Scientist: The target is a DUF4326 domain-containing protein: MKPDITVVNKHHKAVGEYIGRGSPLGNPIPINNEIGDTRTVVIAKYKVWLDQKIADEDPVVCNELNRLAHIVMQDKPLRLVCYCKPQACHGDVIRAVLLKALKDLK

The starting nanobody, numbered sequentially, is: QVQLQESGGGLVQAGGSLRLSCAASGSIEGMYALGWYRQAPGKQRELVAVIIAGSIDYADSVKGRFTISRDNAKNTVYLQMDSLRPEDTAVYYCNAKQLFRSKGGYWGQGTQVTVSS

Predicted complex (target, then binder):
């Protein structure tokens, strides 16, 4: 089985699972222009946040990750919908986490 | 946290049927594996039937006699047991596993099935 997970922009043809603000996997970390945060820095902080939520077995985050993984395990394409593509975003982190977990299943 | 509760066990004559139910306190839709295990006195717990990523597998000893199924709307997993034999006597346990929480999964308390000859 080859997992089919892509991050897509809501403005382009975004039929899929919303991962933006207000969703369980939405990036809670604001860009703080006062201290010079860049998109790369914010995404790195998101990865730390997400890894910690998984390690803590946070029910909100883990339940949503399990729901998304289930879609892929049914051999369905998973489209992670956000507003940031083609720029790098927290969706790339979610995609990587899901792909790693599915690979580790076997 | 998901809690699992088995029901439907009991005493039945050989050749008879029972339907076990496993009710979950939360959604089972995100579970990558749902299964039934059994443990007879003095024996190790063994897999009976499992749904993994949509595929179903059975222990050879029950193939053709037992059927596992799920109803996501009712958060329930079933085990239909037909043509029961005394060798099927055991405590039957439901198990549900998630990818991102509780790697060993969630277990029910078990339900006794006793098949008399």
């Amino acid at each position: 089985m080859k997992p089919d997970i892509t991050v897509v922009n809501k403005h382009h043809k975004a039929v899929g699972e919303y991962i933006g603000r207000g969703s369980p996997l939405g990036n809670p970390i604001p860009i703080n222009n006062e201290i010079g945060d860049t998109r790369t820095v914010v995404i790195a902080k998101y990865k730390v946040w997400l890894d910690q939520k998984i390690a803590d077995e946070d029910p909100v985050v883990c339940n949503e990750l399990n729901r998304l993984a289930h879609i892929v395990m049914q051999d369905k394409p998973l489209r992670l919908v956000c507003y940031c593509k083609p720029q790098a975003c927290h969706g790339d982190v979610i995609r990587a986490v899901l792909l790693k977990a599915l690979k580790d299943l076997k | 946290q998901v809690q699992l509760q088995e029901s439907g066990g009991g005493l039945v004559q050989a050749g008879g049927s029972l339907r076990l139910s496993c009710a979950a306190s939360g959604s089972i839709e995100g579970m990558y594996a749902l299964g039934w295990y059994r443990q007879a006195p003095g024996k190790q717990r063994e897999l009976v039937a499992v749904i993994i990523a949509g595929s179903i597998d059975y222990a050879d000893s029950v193939k053709g006699r037992f059927t596992i199924s799920r109803d996501n709307a009712k958060n329930t997993v079933y085990l239909q047991m037909d043509s029961l034999r005394p060798e099927d006597t055991a405590v039957y346990y439901c198990n549900a596993k998630q990818l991102f929480r509780s790697k060993g999964g969630y277990w029910g308390q078990g339900t006794q099935v006793t098949v008399s000859s």

Colleague: Every structure and every effect on binding here is computed, not measured.

Scientist: What does F100W in the nanobody's CDR3 do?

Colleague: Predicted affinity is essentially unchanged. Neither aromatic ring yields a reliable pose, so there are no contacts to interpret. The starting sequence remains our template, the best design so far.

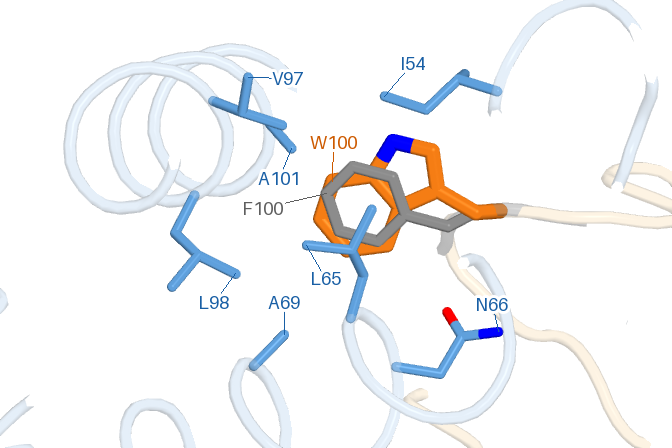
F100W near target I54, L65 and N66, with the old side chain gray, the new one orange and target residues blue. Here and below, any dashes link polar atoms that lie close in one sampled model; a bond that most other predictions lack is treated as absent in the text.

Scientist: How about M31V and Y32R in CDR1, with L99K and R101S in CDR3?

Colleague: They are expected to hurt. The binder's placement is still uncertain, so contacts can't say why, and none is kept.

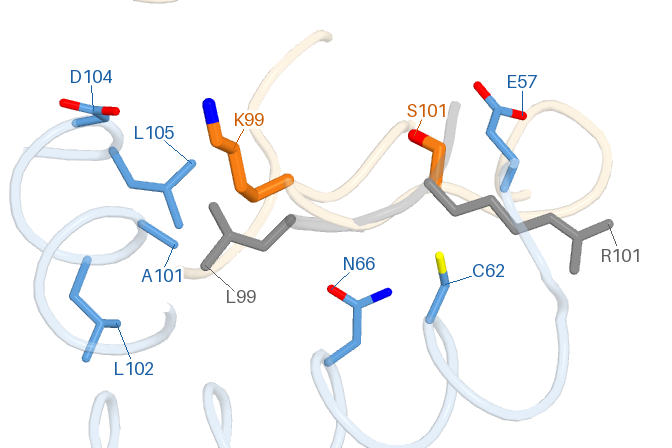
L99K and R101S near target E57, N66 and L102.

Scientist: And S102P in CDR3?

Colleague: Predicted affinity is much higher, and this becomes the template. A credible pose emerges, although P102 only grazes target E57. Proline restricts the backbone, so it may hold the loop in a shape that lets neighbors such as binder L99 and R101 engage the target.

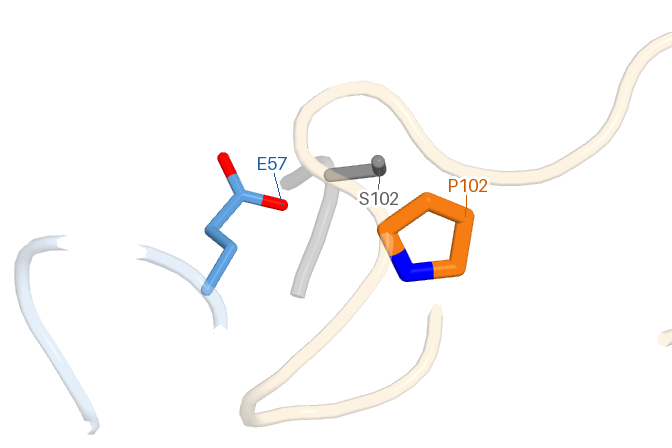
S102P beside target E57.

Scientist: What about I52V in CDR2 with L99F?

Colleague: The design performs about the same in silico, so the template stands. V52 rests against target L105, where isoleucine had no stable contact. F99 keeps leucine's backbone hydrogen bond to target N66 and its packing on M73, A101, L102 and L105, and adds A69. The extra contact brings no evident benefit.

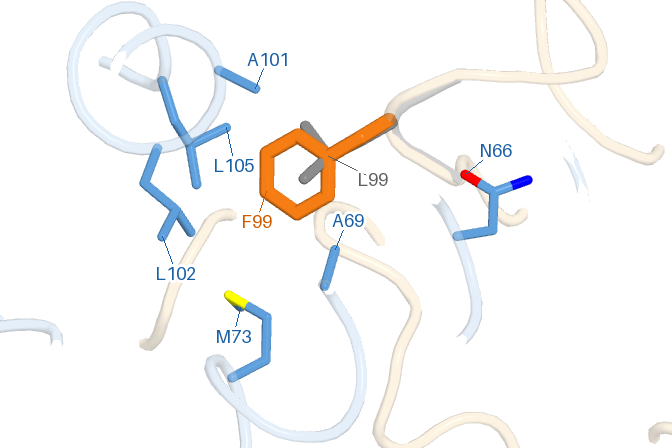
L99F among target N66, A69, M73 and L102.

Scientist: What happens with S27A in CDR1 and R101N?

Colleague: It underperforms badly in silico, and the pose becomes unreliable. S27 only brushed target H70, whereas R101 lay along target E57, P59 and C62, hydrogen-bonding to E57's backbone and, through its own backbone, to N66. Losing arginine's reach is the likelier cause, though the mutations aren't separated.

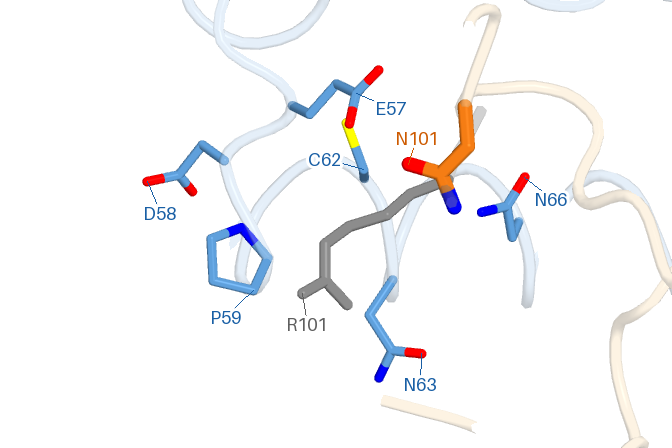
R101N near target E57, P59, C62 and N66.

Scientist: Take M31S and L34V in CDR1, with A53V and I56T in CDR2.

Colleague: Predicted affinity is lower. None of the original residues had a lasting contact. V53 now meets target M73 and S31 skims H70, but hydrogen bonds disappear elsewhere: from binder G30 to target H70, and from binder R101 and K103 to target E57. The loops may have shifted, and the template stays.

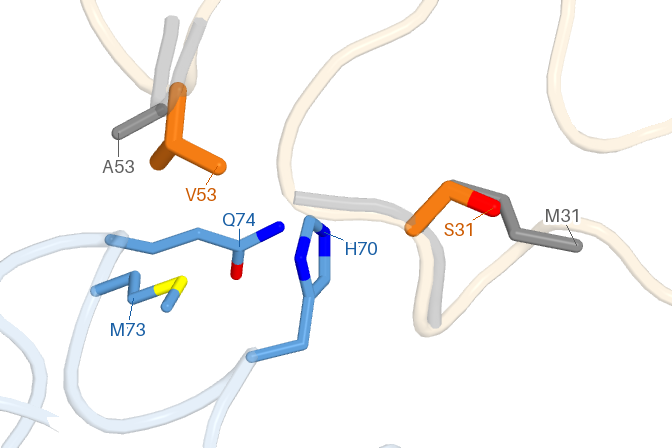
A53V and M31S near target H70, M73 and Q74, with the old binder laid onto the new pose.

Scientist: And A53V paired with S55R in CDR2?

Colleague: That pair is expected to help, and both enter the template. Unlike alanine, V53 lightly touches target M1, M73 and L105, nonpolar company that suits valine. R55, like the serine before it, has no consistent partner here, and neither mutation can take sole credit.

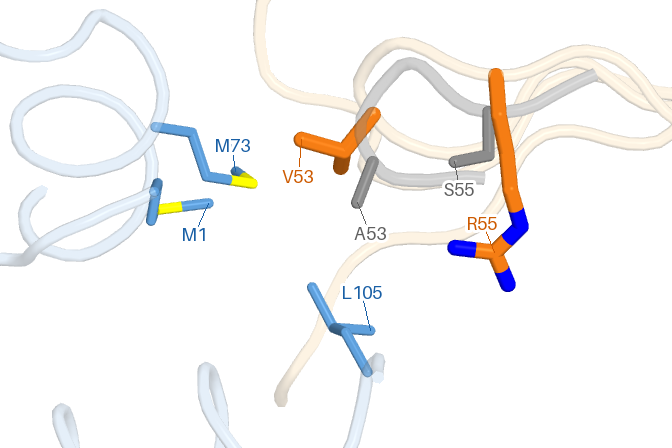
A53V and S55R with target M1, M73 and L105.

Scientist: What do Q98N and P102R do in CDR3?

Colleague: Predicted affinity drops sharply. Residue 98 still lies against target N66, and 102 still grazes E57. However, binder L99 loses target L102, and binder R101 loses its hydrogen bonds to E57 and N66. That fits proline shaping the loop, though shortening Q98 may contribute.

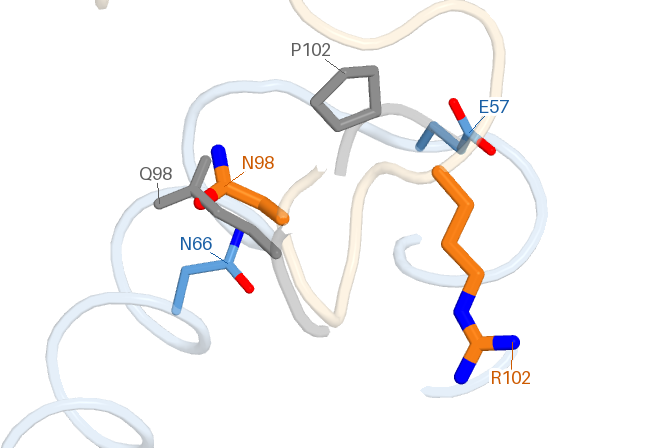
Q98N and P102R beside target N66 and E57.

Scientist: Suppose we combine G30Y and A33N in CDR1, G54K in CDR2 and K97R in CDR3.

Colleague: This outperforms the template in silico and replaces it. Y30 packs against target H70, which glycine hardly reached. The other positions gain contacts where none persisted: N33 hydrogen-bonds to the backbone of target K106, K54 forms a salt bridge with target D75, and R97 brushes K106. Binder Y32 and I52 also engage K106, so a better hold on the target's C-terminal end may be part of the gain.

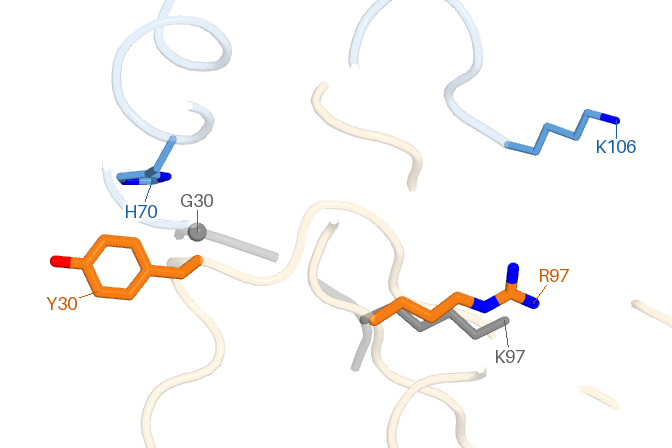
G30Y and K97R with target H70 and K106.

Scientist: What about Y30L and N33K?

Colleague: Predicted affinity is higher, and both are carried forward. Leucine packs on target H70 as tyrosine did, so that contact needs no ring. K33 keeps the hydrogen bond to target K106's backbone and also packs against that residue, plausibly using its longer carbon chain.

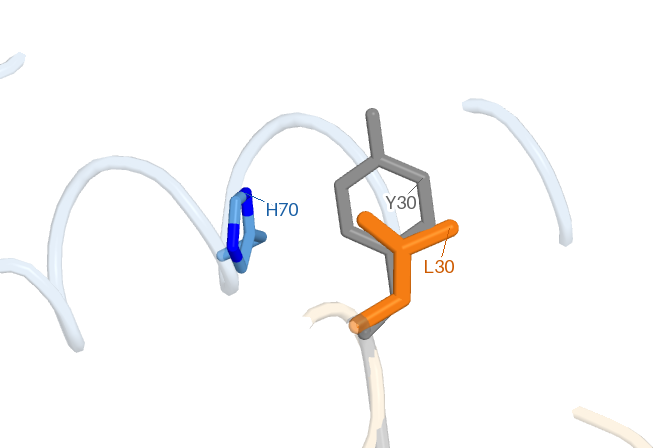
Y30L against target H70.

Scientist: How do E29S, L30N, F100N and R101S fare together?

Colleague: They are expected to hurt severely, and no trustworthy pose remains. In CDR1, E29 hydrogen-bonded to target H70 and Q74, while L30 leaned on H70. F100 sat in a largely hydrophobic pocket lined by target I54, C62, L65, V97, L98 and A101, which asparagine would fill poorly. R101's contacts go too, so the blame can't be divided.

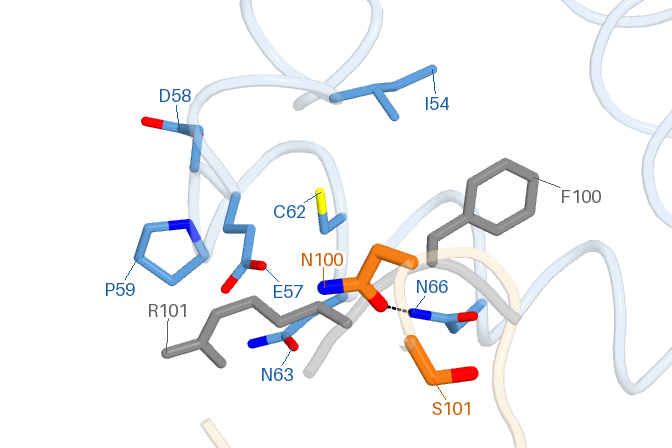
F100N and R101S near target I54, E57, C62 and N66.

Scientist: And Y32S with G105D in the binder's CDR3?

Colleague: Predicted affinity is far lower. Serine still contacts target M73 and L105, but offers much less nonpolar surface than tyrosine. Binder K33 lets go of target K106, and R101 loses its bond to E57. Binder position 105 has no steady contact either way, though replacing glycine could strain the loop.

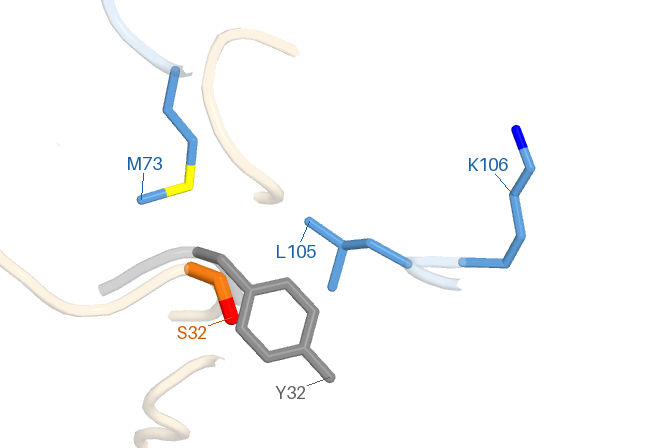
Y32S near target M73, L105 and K106.

Scientist: What comes of L30Y with Q98D?

Colleague: It underperforms in silico. Y30 touches target R67 as well as H70, and D98 stays against target N66, but binder R101's backbone bond to N66 is lost. The shorter, charged residue at 98 may disturb that arrangement, although tyrosine's share is unknown.

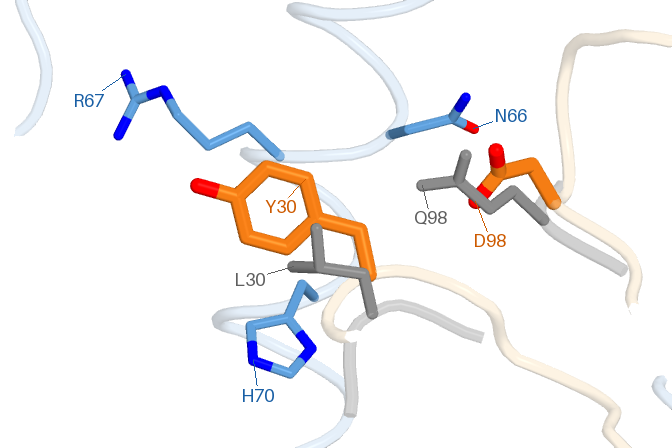
L30Y and Q98D with target N66, R67 and H70.

Scientist: Consider Y32N, I52E, V53I and R101L.

Colleague: That set is expected to hurt greatly. N32 keeps target M73 but loses L105. E52 loses the same leucine and barely reaches K106, while I53 trades target M1 for Q74. L101 preserves arginine's packing without its hydrogen bonds, and binder E29 leaves target H70. Polar residues probably suit the patch around target L105 poorly, but that is only one possible cause.

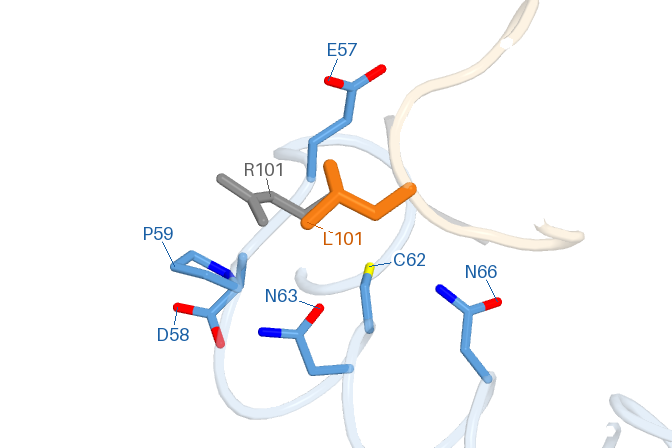
R101L near target E57, P59 and C62.

Scientist: How about Q98K and R101Y?

Colleague: Predicted affinity is lower. K98 only skims target N63 and N66, where glutamine packed on N66. Y101 still touches target E57 and C62 and hydrogen-bonds to N63, but gives up P59 and the bonds to E57 and N66. The new bond apparently doesn't repay the losses.

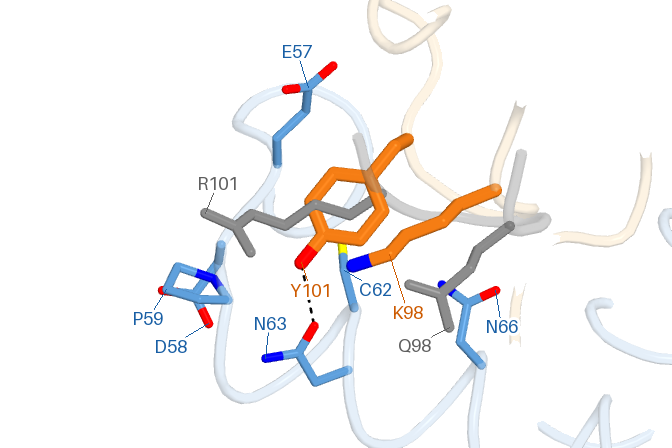
R101Y and Q98K near target E57, N63 and N66.

Scientist: And F100V with P102Y?

Colleague: It underperforms by a wide margin in silico. Valine retains target I54, L65 and N66, but no longer reaches C62, V97, L98 or A101. Y102 packs on target I54 and A55, and binder R101 gains a salt bridge with E57. I suspect an underfilled pocket and a looser loop outweigh those additions.

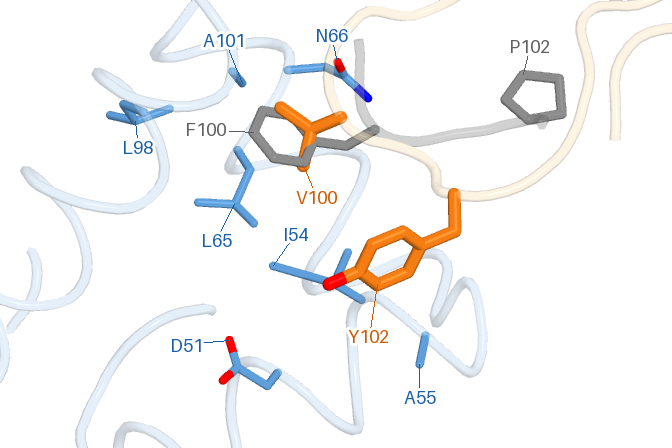
F100V and P102Y near target I54, A55, L65 and L98.

Scientist: What about L30H, R97E, Q98E and G105D?

Colleague: These are expected to hurt. H30 still packs on target H70, E98 has only a faint contact with target N66, and binder positions 97 and 105 lack steady partners before and after. Binder K33 and I52 lose target K106 and L105, respectively. The added negative charge might be unfavorable, but the contacts don't establish that.

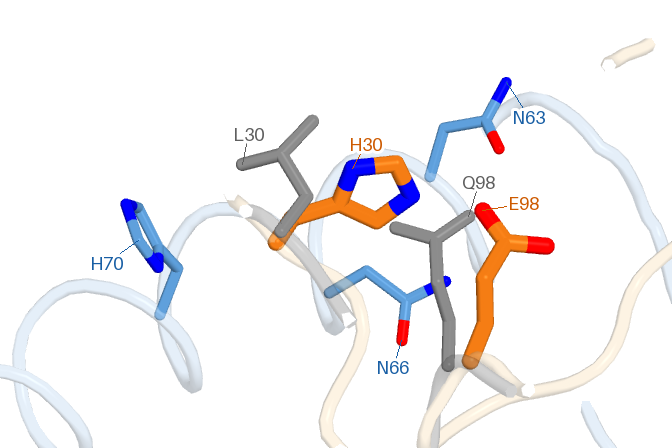
L30H and Q98E near target H70, N63 and N66.

Scientist: Which design is best overall?

Colleague: The template carrying S102P, A53V, S55R, G30L, A33K, G54K and K97R. Its predicted affinity is far higher than the start's, and its modelled interface is confident.

Its sequence is: QVQLQESGGGLVQAGGSLRLSCAASGSIELMYKLGWYRQAPGKQRELVAVIIVKRIDYADSVKGRFTISRDNAKNTVYLQMDSLRPEDTAVYYCNARQLFRPKGGYWGQGTQVTVSS

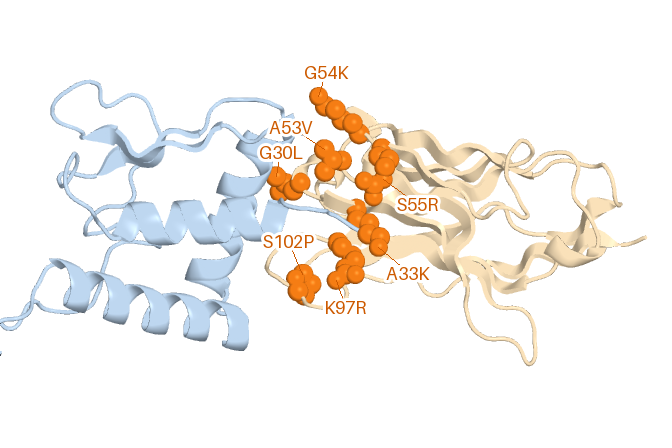
The final complex, target pale blue and binder pale orange, with side chains that differ from the start as orange spheres.

Scientist: So what does this target want from a binder?

Colleague: The predictions favor a CDR3 with a large hydrophobic ring at 100 for the pocket between the target's helices, flanked by nonpolar L99 and the long, hydrogen-bonding R101. The backbones of all three bond to target N66, with binder Q98 packed alongside. Proline at 102 probably organizes this stretch, and it is the only gain traced to a single mutation.

In the other loops, they favor E29 and L30 against target H70, and hydrophobic surface at 32, 52 and 53 for target M73 and L105. Long, basic side chains complete the interface: K54 pairs with target D75, while K33 and R55 hydrogen-bond to the backbone of target K106 and L105.

They argue against shrinking F100 or Y32, replacing Q98, R101 or P102, and adding acidic residues at 52, 97, 98 or 105. Those changes all came with other mutations, so each warning is an inference.